Side-chain replacements in a minibinder against an Enterobacteriaceae recombinase

The starting design was a 68-residue minibinder of mixed strand and helix, and it had no well-defined position on its target, a recombinase from Enterobacteriaceae. All structures and effects on binding described here were computed, not measured.

Target sequence: MKTAEEKLQRNFERQRMYQQRAIKRQREKQANPEWRQAQYDKQRERQSRYIERAKNKPFKRGLKGRTPRAAERSLMDKIGVLPCIACYVHGVINEVVSLHHINGRTITGAHAFVLPLCNHHHQYAAPPAIRAIYPWLVPVHADGNYGGRTTFEAFNGTQEHLYNLCLEMIA

Starting binder sequence: QKRKRYIVYFPNKGISFTISEKSVKALLRLLKEGKKKLIFNIGGKRVPIEISKEEAEKVRKELIKLLQ

Backbone model:
């Protein structure tokens, strides 16, 4: 019979194991110089195409989100002083963050569901040399063909898990 | 409310970092989880720090004092 503490400890150990396996697999790929060069070239080409297409696209505006309520603003302030929660799960202390709205800005309670993410976990691909060292450093908003929600969650945990971790850290 | 900055020192590495209270608390949580490989993002550079269990305990105790 397992106690609640034993179940929690095994869950932590399992999460560390999954993270280490992902890092190990990426290290094995990165040990191949031809693979590294191909990934770098793909990313440069994707970024170049993204920049060129962005120059030619009309400016788009989505629906404007509503102003946060007092309770939402209080929660955003508490979460917003945390370091990047995605870097944190990899043992990285990174204080320069912005707030990512998990469900967008327009739904009820939207401003309560935020993650503090660094620039390279939020919106922008890191330079290729940095990505080669830290393959988990992918943005939740795809930057061209790099990153995106599925890839972000594969490396960093689900957004729900990260949000619950934020709530624990501000308690 | 004041925004306090804390100097965290790793004497065996001769390295210090100035970080926020919330980052000190995040670091404490990582140390309690047994993380031995830490990375600090300073000005866009990632500075890896690998510490022994004994060093981790020493640093943890100093961080608790800092938060008083």
């Amino acid at each position: 019979m397992k106690t609640a503490e034993e179940k929690l400890q095994r869950n932590f150990e399992r999460q560390r194991m999954y993270q280490q396996r992902a890092i190990k697999r990426q290290r094995e790929k990165q040990a191949n110089p031809e693979w590294r060069q191909a990934q770098y070239d793909k990313q440069r080409e994707r970024q170049s195409r993204y920049i060129e297409r962005a120059k030619n696209k009309p400016f788009k505006r989505g629906l404007k989100g509503r102003t946060p309520r007092a309770a939402e603003r209080s929660l955003m302030d508490k979460i917003g002083v945390l370091p990047c929660i995605a870097c944190y799960v990899h043992g990285v202390i990174n204080e320069v963050v912005s707030l990512h709205h998990i469900n967008g800005r327009t739904i009820t309670g939207a401003h309560a569901f935020v993650l503090p993410l660094c620039n390279h976990h939020h919106q922008y691909a890191a330079p290729p040399a940095i990505r080669a060292i830290y393959p988990w450093l992918v943005p939740v908003h795809a930057d061209g063909n790099y990153g995106g929600r599925t890839t972000f969650e594969a490396f960093n945990g689900t957004q729900e898990h990260l949000y619950n971790l934020c709530l624990e850290m501000i308690a | 409310q004041k925004r306090k900055r804390y100097i965290v020192y790793f004497p065996n590495k001769g390295i210090s970092f100035t970080i926020s209270e919330k980052s000190v608390k995040a670091l404490l949580r990582l140390l309690k989880e047994g993380k031995k490989k830490l990375i600090f993002n300073i000005g866009g550079k990632r500075v890896p720090i690998e510490i022994s269990k004994e060093e981790a305990e020493k640093v943890r105790k100093e961080l608790i004092k800092l938060l008083q």

Each round made one or more replacements in the best design so far and was judged against it. Replacements always refer to the binder, and residues of the recombinase are marked as the target's.

Round 1. The combination of p.Leu30Phe, p.Phe40Met and p.Arg46Lys ranked lower than the starting design. It put an aromatic ring on helix 1, exchanged one for a flexible thioether on strand 3, and kept the positive charge on strand 4. Neither design could be placed reliably on the target, so no contact accounted for the drop.

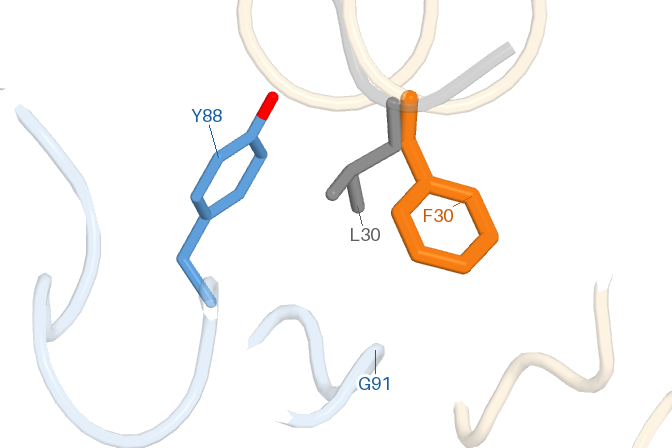
The p.Leu30Phe site near target Tyr88 and Gly91, with the old binder overlaid on the new pose and, as in all close-ups, the old side chain gray, the new one orange and target residues blue. Each close-up shows one of several predicted models, with close polar atoms joined by dashes; the discussion ignores those that don't recur across predictions.

Round 2. On its own, p.Ile39Tyr in strand 3 ranked lower. A compact, beta-branched hydrocarbon gave way to a larger ring with a polar tip. The binder still had no settled position, leaving it unclear whether size or polarity was responsible.

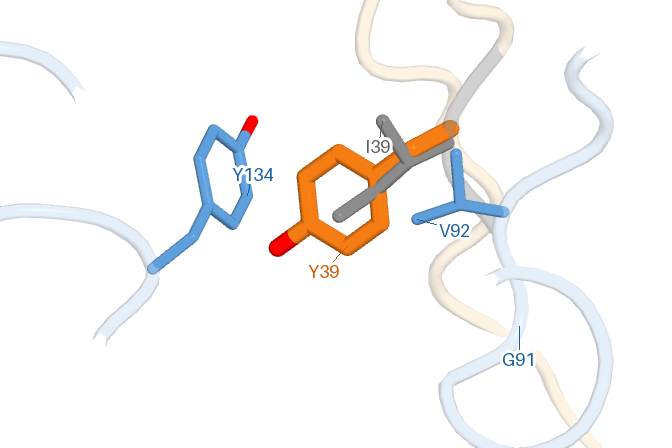
Binder p.Ile39Tyr with target Gly91, Val92 and Tyr134.

Round 3. With p.Ile19Tyr, the design ranked lower. This was the same aliphatic-to-aromatic exchange, now on strand 2. The docking was uncertain both before and after, and offered no structural explanation.

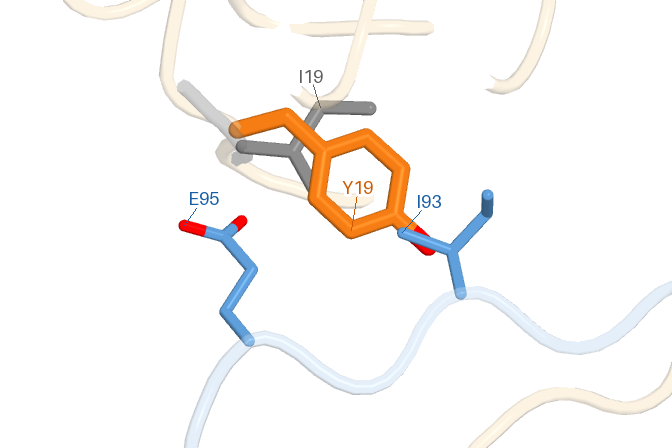
Binder p.Ile19Tyr beside target Ile93 and Glu95, with the old binder overlaid on the new pose.

Round 4. Together, p.Arg29Gln, p.Ile39Tyr and p.Asn41Thr ranked lower. Helix 1 lost a positive charge, while strand 3 gained a ring and a small, polar, branched residue, and no dependable pose emerged. Tyrosine at 39 had already been unfavorable alone and may have contributed, but the other replacements could not be judged separately.

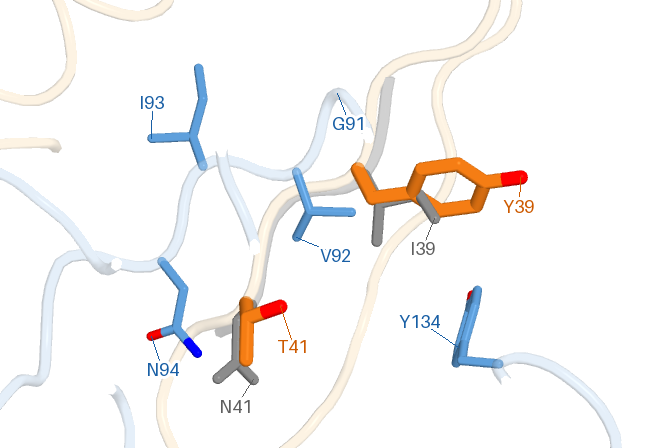
Binder p.Ile39Tyr and p.Asn41Thr along target Gly91 to Asn94 and Tyr134, with the old binder overlaid on the new pose.

Round 5. The single replacement p.Phe40Tyr ranked lower. It added only a hydroxyl to a ring on strand 3. Such a group is costly to bury without a hydrogen-bond partner, although the placement was too uncertain to show whether that happened here.

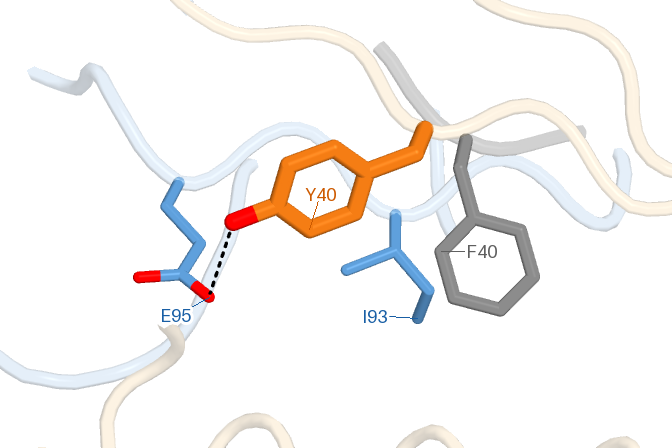
Binder p.Phe40Tyr with target Ile93 and Glu95.

Round 6. A variant carrying p.Ile19His, p.Lys37Asn and p.Ile39Val ranked lower. Strand 2 became more polar, and strand 3 lost a charge and a methyl group. Again there was no trustworthy interface to interpret, and the starting sequence remained the best design so far.

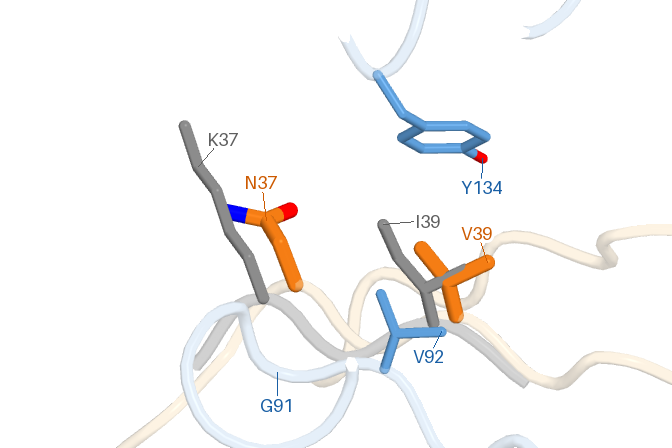
Binder p.Ile39Val and p.Lys37Asn with target Gly91, Val92 and Tyr134.

Round 7. After p.Glu33Asp, the ranking was essentially unchanged. The acid on helix 1 kept its charge but was shortened by a methylene. Whereas the starting design could not be placed, this variant had Asp33 just grazing target Tyr88. That brought no clear advantage, and the replacement was not kept.

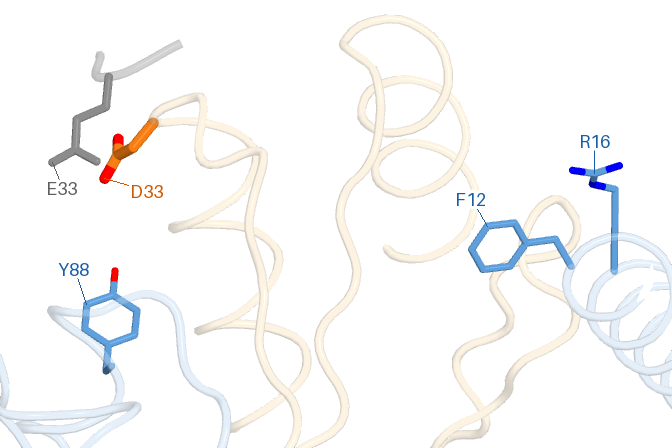
Binder p.Glu33Asp with target Phe12, Arg16 and Tyr88.

Round 8. With p.Asn41Val, the design ranked far higher and became the best design so far. The previously unplaced binder now had a defined seat, in which Val41 on strand 3 made a backbone-to-backbone hydrogen bond with target Ile93 and rested against target Asn94. Nearby, binder Ile39 paired its backbone with target Gly91 and Ile93, so the strand ran along a target loop. Asparagine has the same backbone groups, so the benefit was probably indirect: valine favors an extended conformation and may have held the strand ready to pair. Threonine shares that tendency, but it is more polar and had been tried only alongside other replacements.

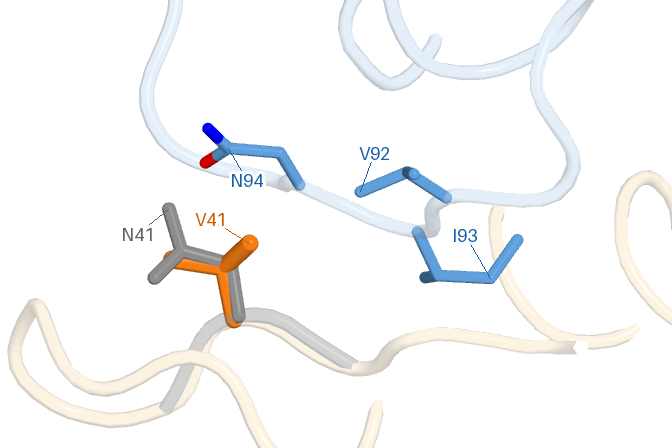
Binder p.Asn41Val with target Val92, Ile93 and Asn94.

Round 9. Adding p.Lys37His to the Val41 design left it ranked about level. Lysine and histidine alike only brushed target Gly91 from strand 3, which suggested a peripheral position. Binder Leu30 picked up a contact with target Ile93 without evident benefit, and Lys37 was retained.

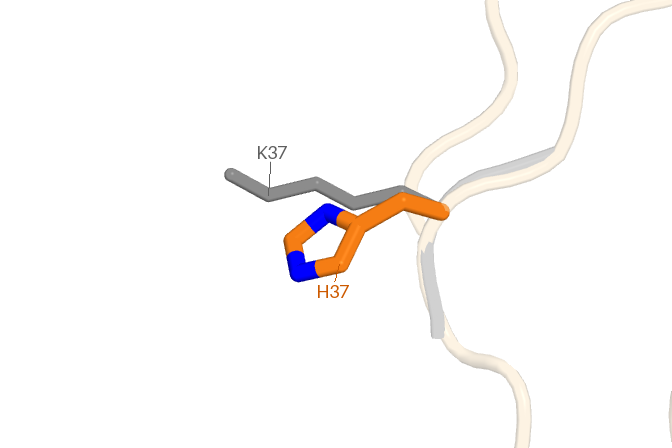
Binder p.Lys37His, with the old binder overlaid on the new pose and no target residue near enough to draw.

Round 10. The set p.Lys22Arg, p.Ser23Thr and p.Ile39Tyr ranked far lower. On helix 1, Lys22 had lain against target Val81 and Leu82, and Ser23 had hydrogen-bonded to target Glu95. Ile39, besides pairing its backbone, had nestled against target Val92 and Tyr134. With all three side chains enlarged, the defined pose was lost. Crowding was a plausible cause, though it could not be assigned to one position.

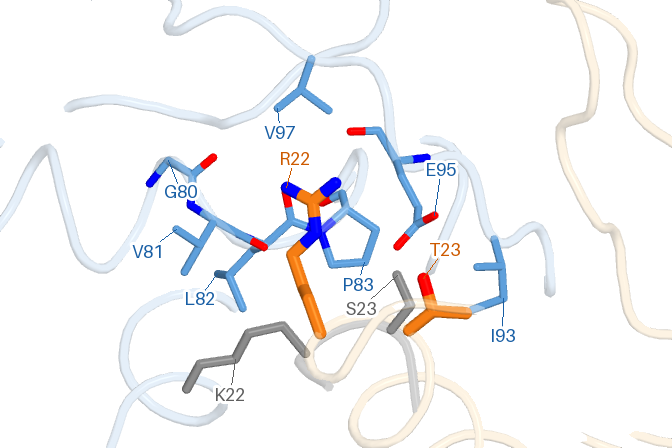
Binder p.Lys22Arg and p.Ser23Thr near target Val81, Leu82, Pro83 and Glu95, with the variant overlaid on the earlier pose.

Round 11. Combining p.Ala26Val, p.Ile39Tyr and p.Arg46Ile gave a design that ranked lower. The binder shifted on the target. On helix 1, Val26 reached target Pro83 and Ile93 in addition to Tyr88, which alanine had already touched, and binder Leu30 also met target Ile93. Tyr39 kept the backbone bonds and packing partners of isoleucine, and Ile46 lay against target Tyr134 as arginine had. The added contacts did not explain the decline, but the shift may have reflected a less comfortable fit.

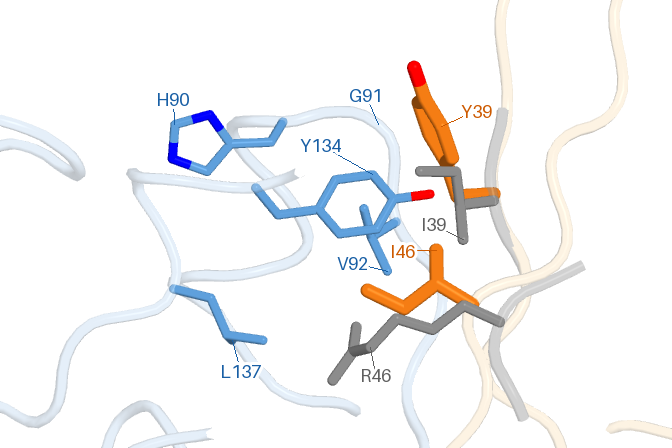
Binder p.Ile39Tyr and p.Arg46Ile with target His90 to Val92, Tyr134 and Leu137, with the old binder overlaid on the new pose.

Round 12. By itself, p.Leu38Asn ranked far lower. Leu38 had made only glancing contact with target Gly91, yet with asparagine there the binder could no longer be placed reliably. So slight a contact seemed insufficient to explain this. The leucine may instead have supported the binder's own fold, positioning strand 3 next to the residues that paired with the target.

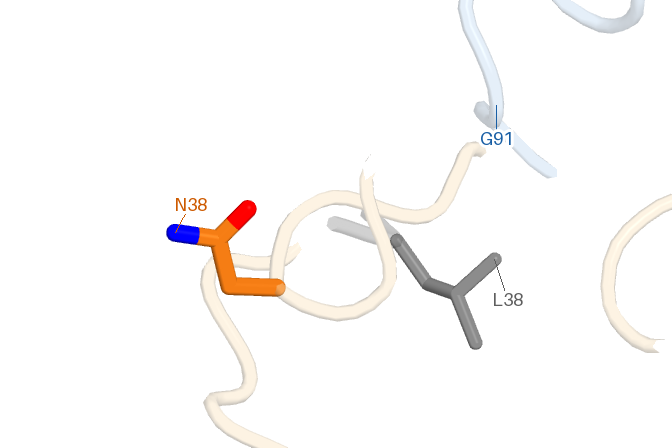
Binder p.Leu38Asn near target Gly91, with the variant overlaid on the earlier pose.

Round 13. The variant with p.Ser20Leu, p.Leu27Tyr and p.Arg29Lys ranked far lower. Ser20 on strand 2 had hydrogen-bonded to target Glu95 through both backbone and side chain, while Leu27 on helix 1 had skimmed target Ile93. Arg29 had formed a salt bridge with target Glu168, hydrogen-bonded to target Tyr88, and leaned on that ring and target Met169. The variant had no settled pose. Leucine lacks serine's hydroxyl, and lysine lacks arginine's broad, flat hydrogen-bonding group, so either loss could have mattered, as could the extra bulk at 27.

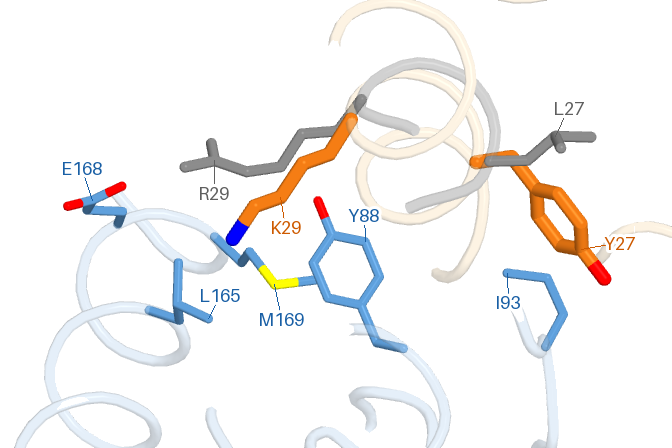
Binder p.Arg29Lys and p.Leu27Tyr with target Tyr88, Ile93, Leu165, Glu168 and Met169, with the variant overlaid on the earlier pose.

Round 14. Introduced together, p.Glu33Ile, p.Lys35Phe and p.Leu38Thr ranked far lower. Glu33 had hydrogen-bonded to target Tyr88, whereas Ile33 lay against target Gln9 and Phe12. In a binder loop, Lys35 had scarcely reached target Val89, while Phe35 pressed against target Arg16, His90 and Gly91. Thr38 kept a faint contact with target Gly91 and added one with Ile93. Binder Leu30 and Lys32 also met target Ile93 and Glu5, respectively. The new packing, much of it near the target's amino terminus, apparently could not offset losing the hydrogen bond, Leu38, or both.

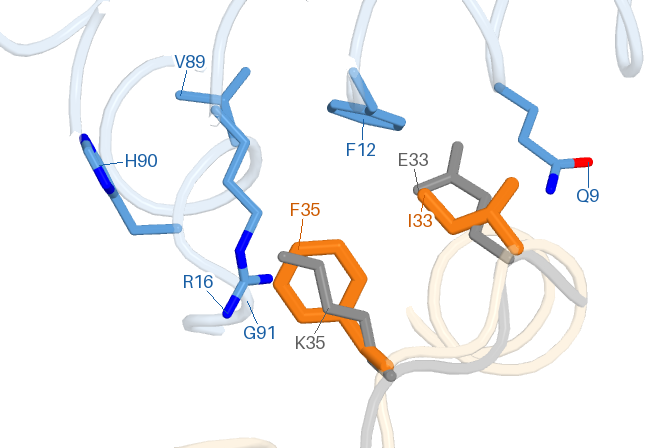
Binder p.Glu33Ile and p.Lys35Phe with target Gln9, Phe12, Arg16 and Val89 to Gly91, with the old binder overlaid on the new pose.

Round 15. The design ranked far lower with p.Leu38Phe alone. Like leucine, phenylalanine hardly touched target Gly91, but contacts changed elsewhere. Binder Ile19 and Ser23 lost their packing against target Glu95, binder Lys22 gained packing there and a hydrogen bond to its backbone, and binder Ala26 reached target Pro83. Hydrophobicity was evidently not enough at 38. Taken with the asparagine and threonine variants, this suggested that leucine's particular size and shape helped set the binding face.

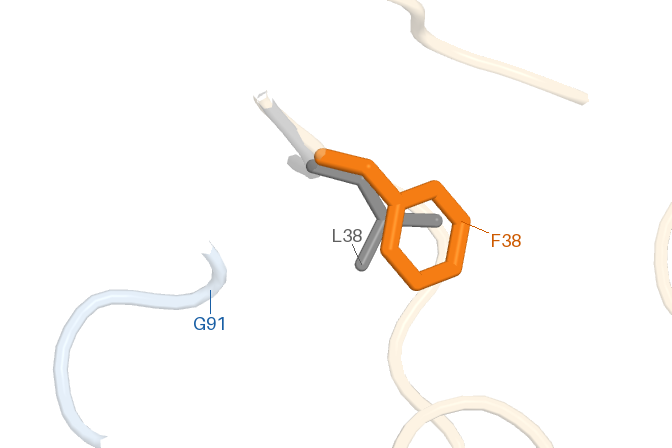
Binder p.Leu38Phe beside target Gly91.

Round 16. Made singly, p.Arg46Lys ranked far lower. Both side chains lay against target Tyr134 from strand 4, and both were positively charged, so the contacts did not explain the size of the fall. One possibility is that arginine's flat guanidinium group covered the ring better than lysine's narrow chain and small charged tip.

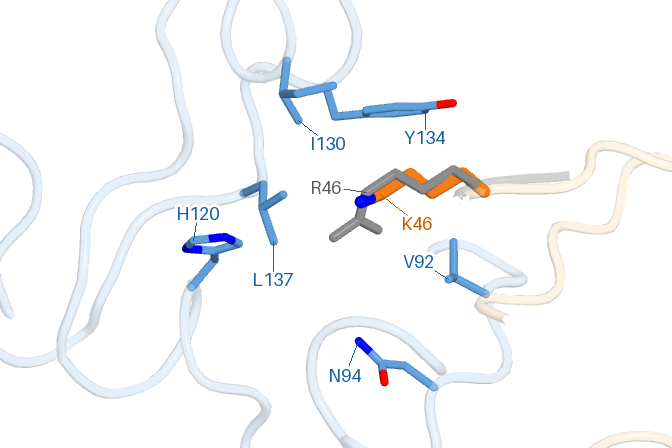
Binder p.Arg46Lys among target Val92, Asn94, His120, Ile130, Tyr134 and Leu137.

Round 17. The combination of p.Lys22Gln, p.Ile39Val and p.Arg46Tyr ranked higher and was kept. Gln22 stayed against target Val81 but gave up Leu82. Val39 preserved the backbone bonds to target Gly91 and Ile93 and the packing against target Val92 and Tyr134. Where arginine had met only target Tyr134, Tyr46 also reached target Ile130 and Leu137. A flat ring covering more of this hydrophobic patch was an attractive explanation, but none of the three replacements was tested alone.

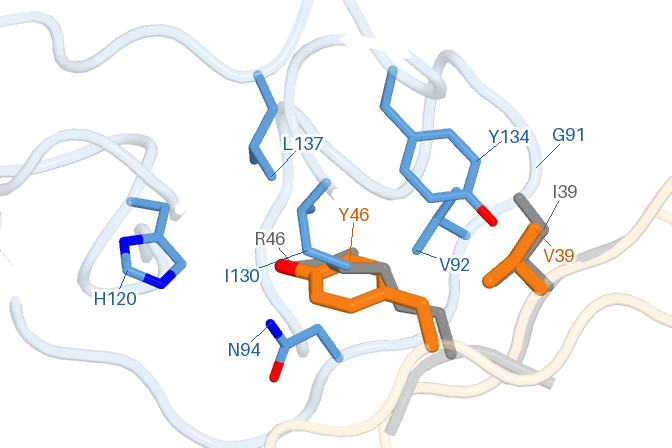
Binder p.Ile39Val and p.Arg46Tyr with target Gly91, Val92, Ile130, Tyr134 and Leu137.

The round 17 design was the best overall. It carried p.Lys22Gln, p.Ile39Val, p.Asn41Val and p.Arg46Tyr, ranked far higher than the start, and had a confidently predicted interface.

Final binder sequence: QKRKRYIVYFPNKGISFTISEQSVKALLRLLKEGKKKLVFVIGGKYVPIEISKEEAEKVRKELIKLLQ

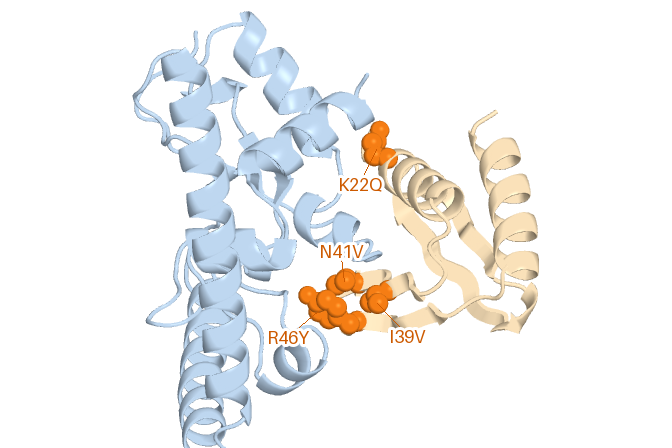
The whole final complex, with the target pale blue, the binder pale orange and the side chains that differ from the start shown as orange spheres.

Against this target, the predictions favored above all a binder strand that paired its backbone with the target loop at Gly91 and Ile93. Compact, beta-branched hydrophobic residues suited it: valine at 41, the only replacement shown to help by itself, and valine or isoleucine at 39. Between them, binder Phe40 rested on target Ile93. At binder position 46, a flat side chain appeared to suit the patch formed by target Ile130, Tyr134 and Leu137, with tyrosine present in the best design.

The favored interface also had polar anchors. Target Glu95 took hydrogen bonds from the binder's small Ser20 and Ser23 and a salt bridge from its Arg5, with Ile19 packed alongside. Target Tyr88 was hydrogen-bonded by binder Arg29 and Glu33 and flanked by the nonpolar Ala26 and Leu30, while Arg29 also bridged to target Glu168. Support for these anchors came mainly from modelled contacts and combined replacements, so their individual importance remained uncertain.

The predictions argued against tyrosine at binder position 39, which ranked lower in every setting tried, against lysine at 46, and against replacing Leu38, despite its minimal contact with the target. They also gave no reason to pursue extra contacts for their own sake, since several variants gained packing and still ranked lower.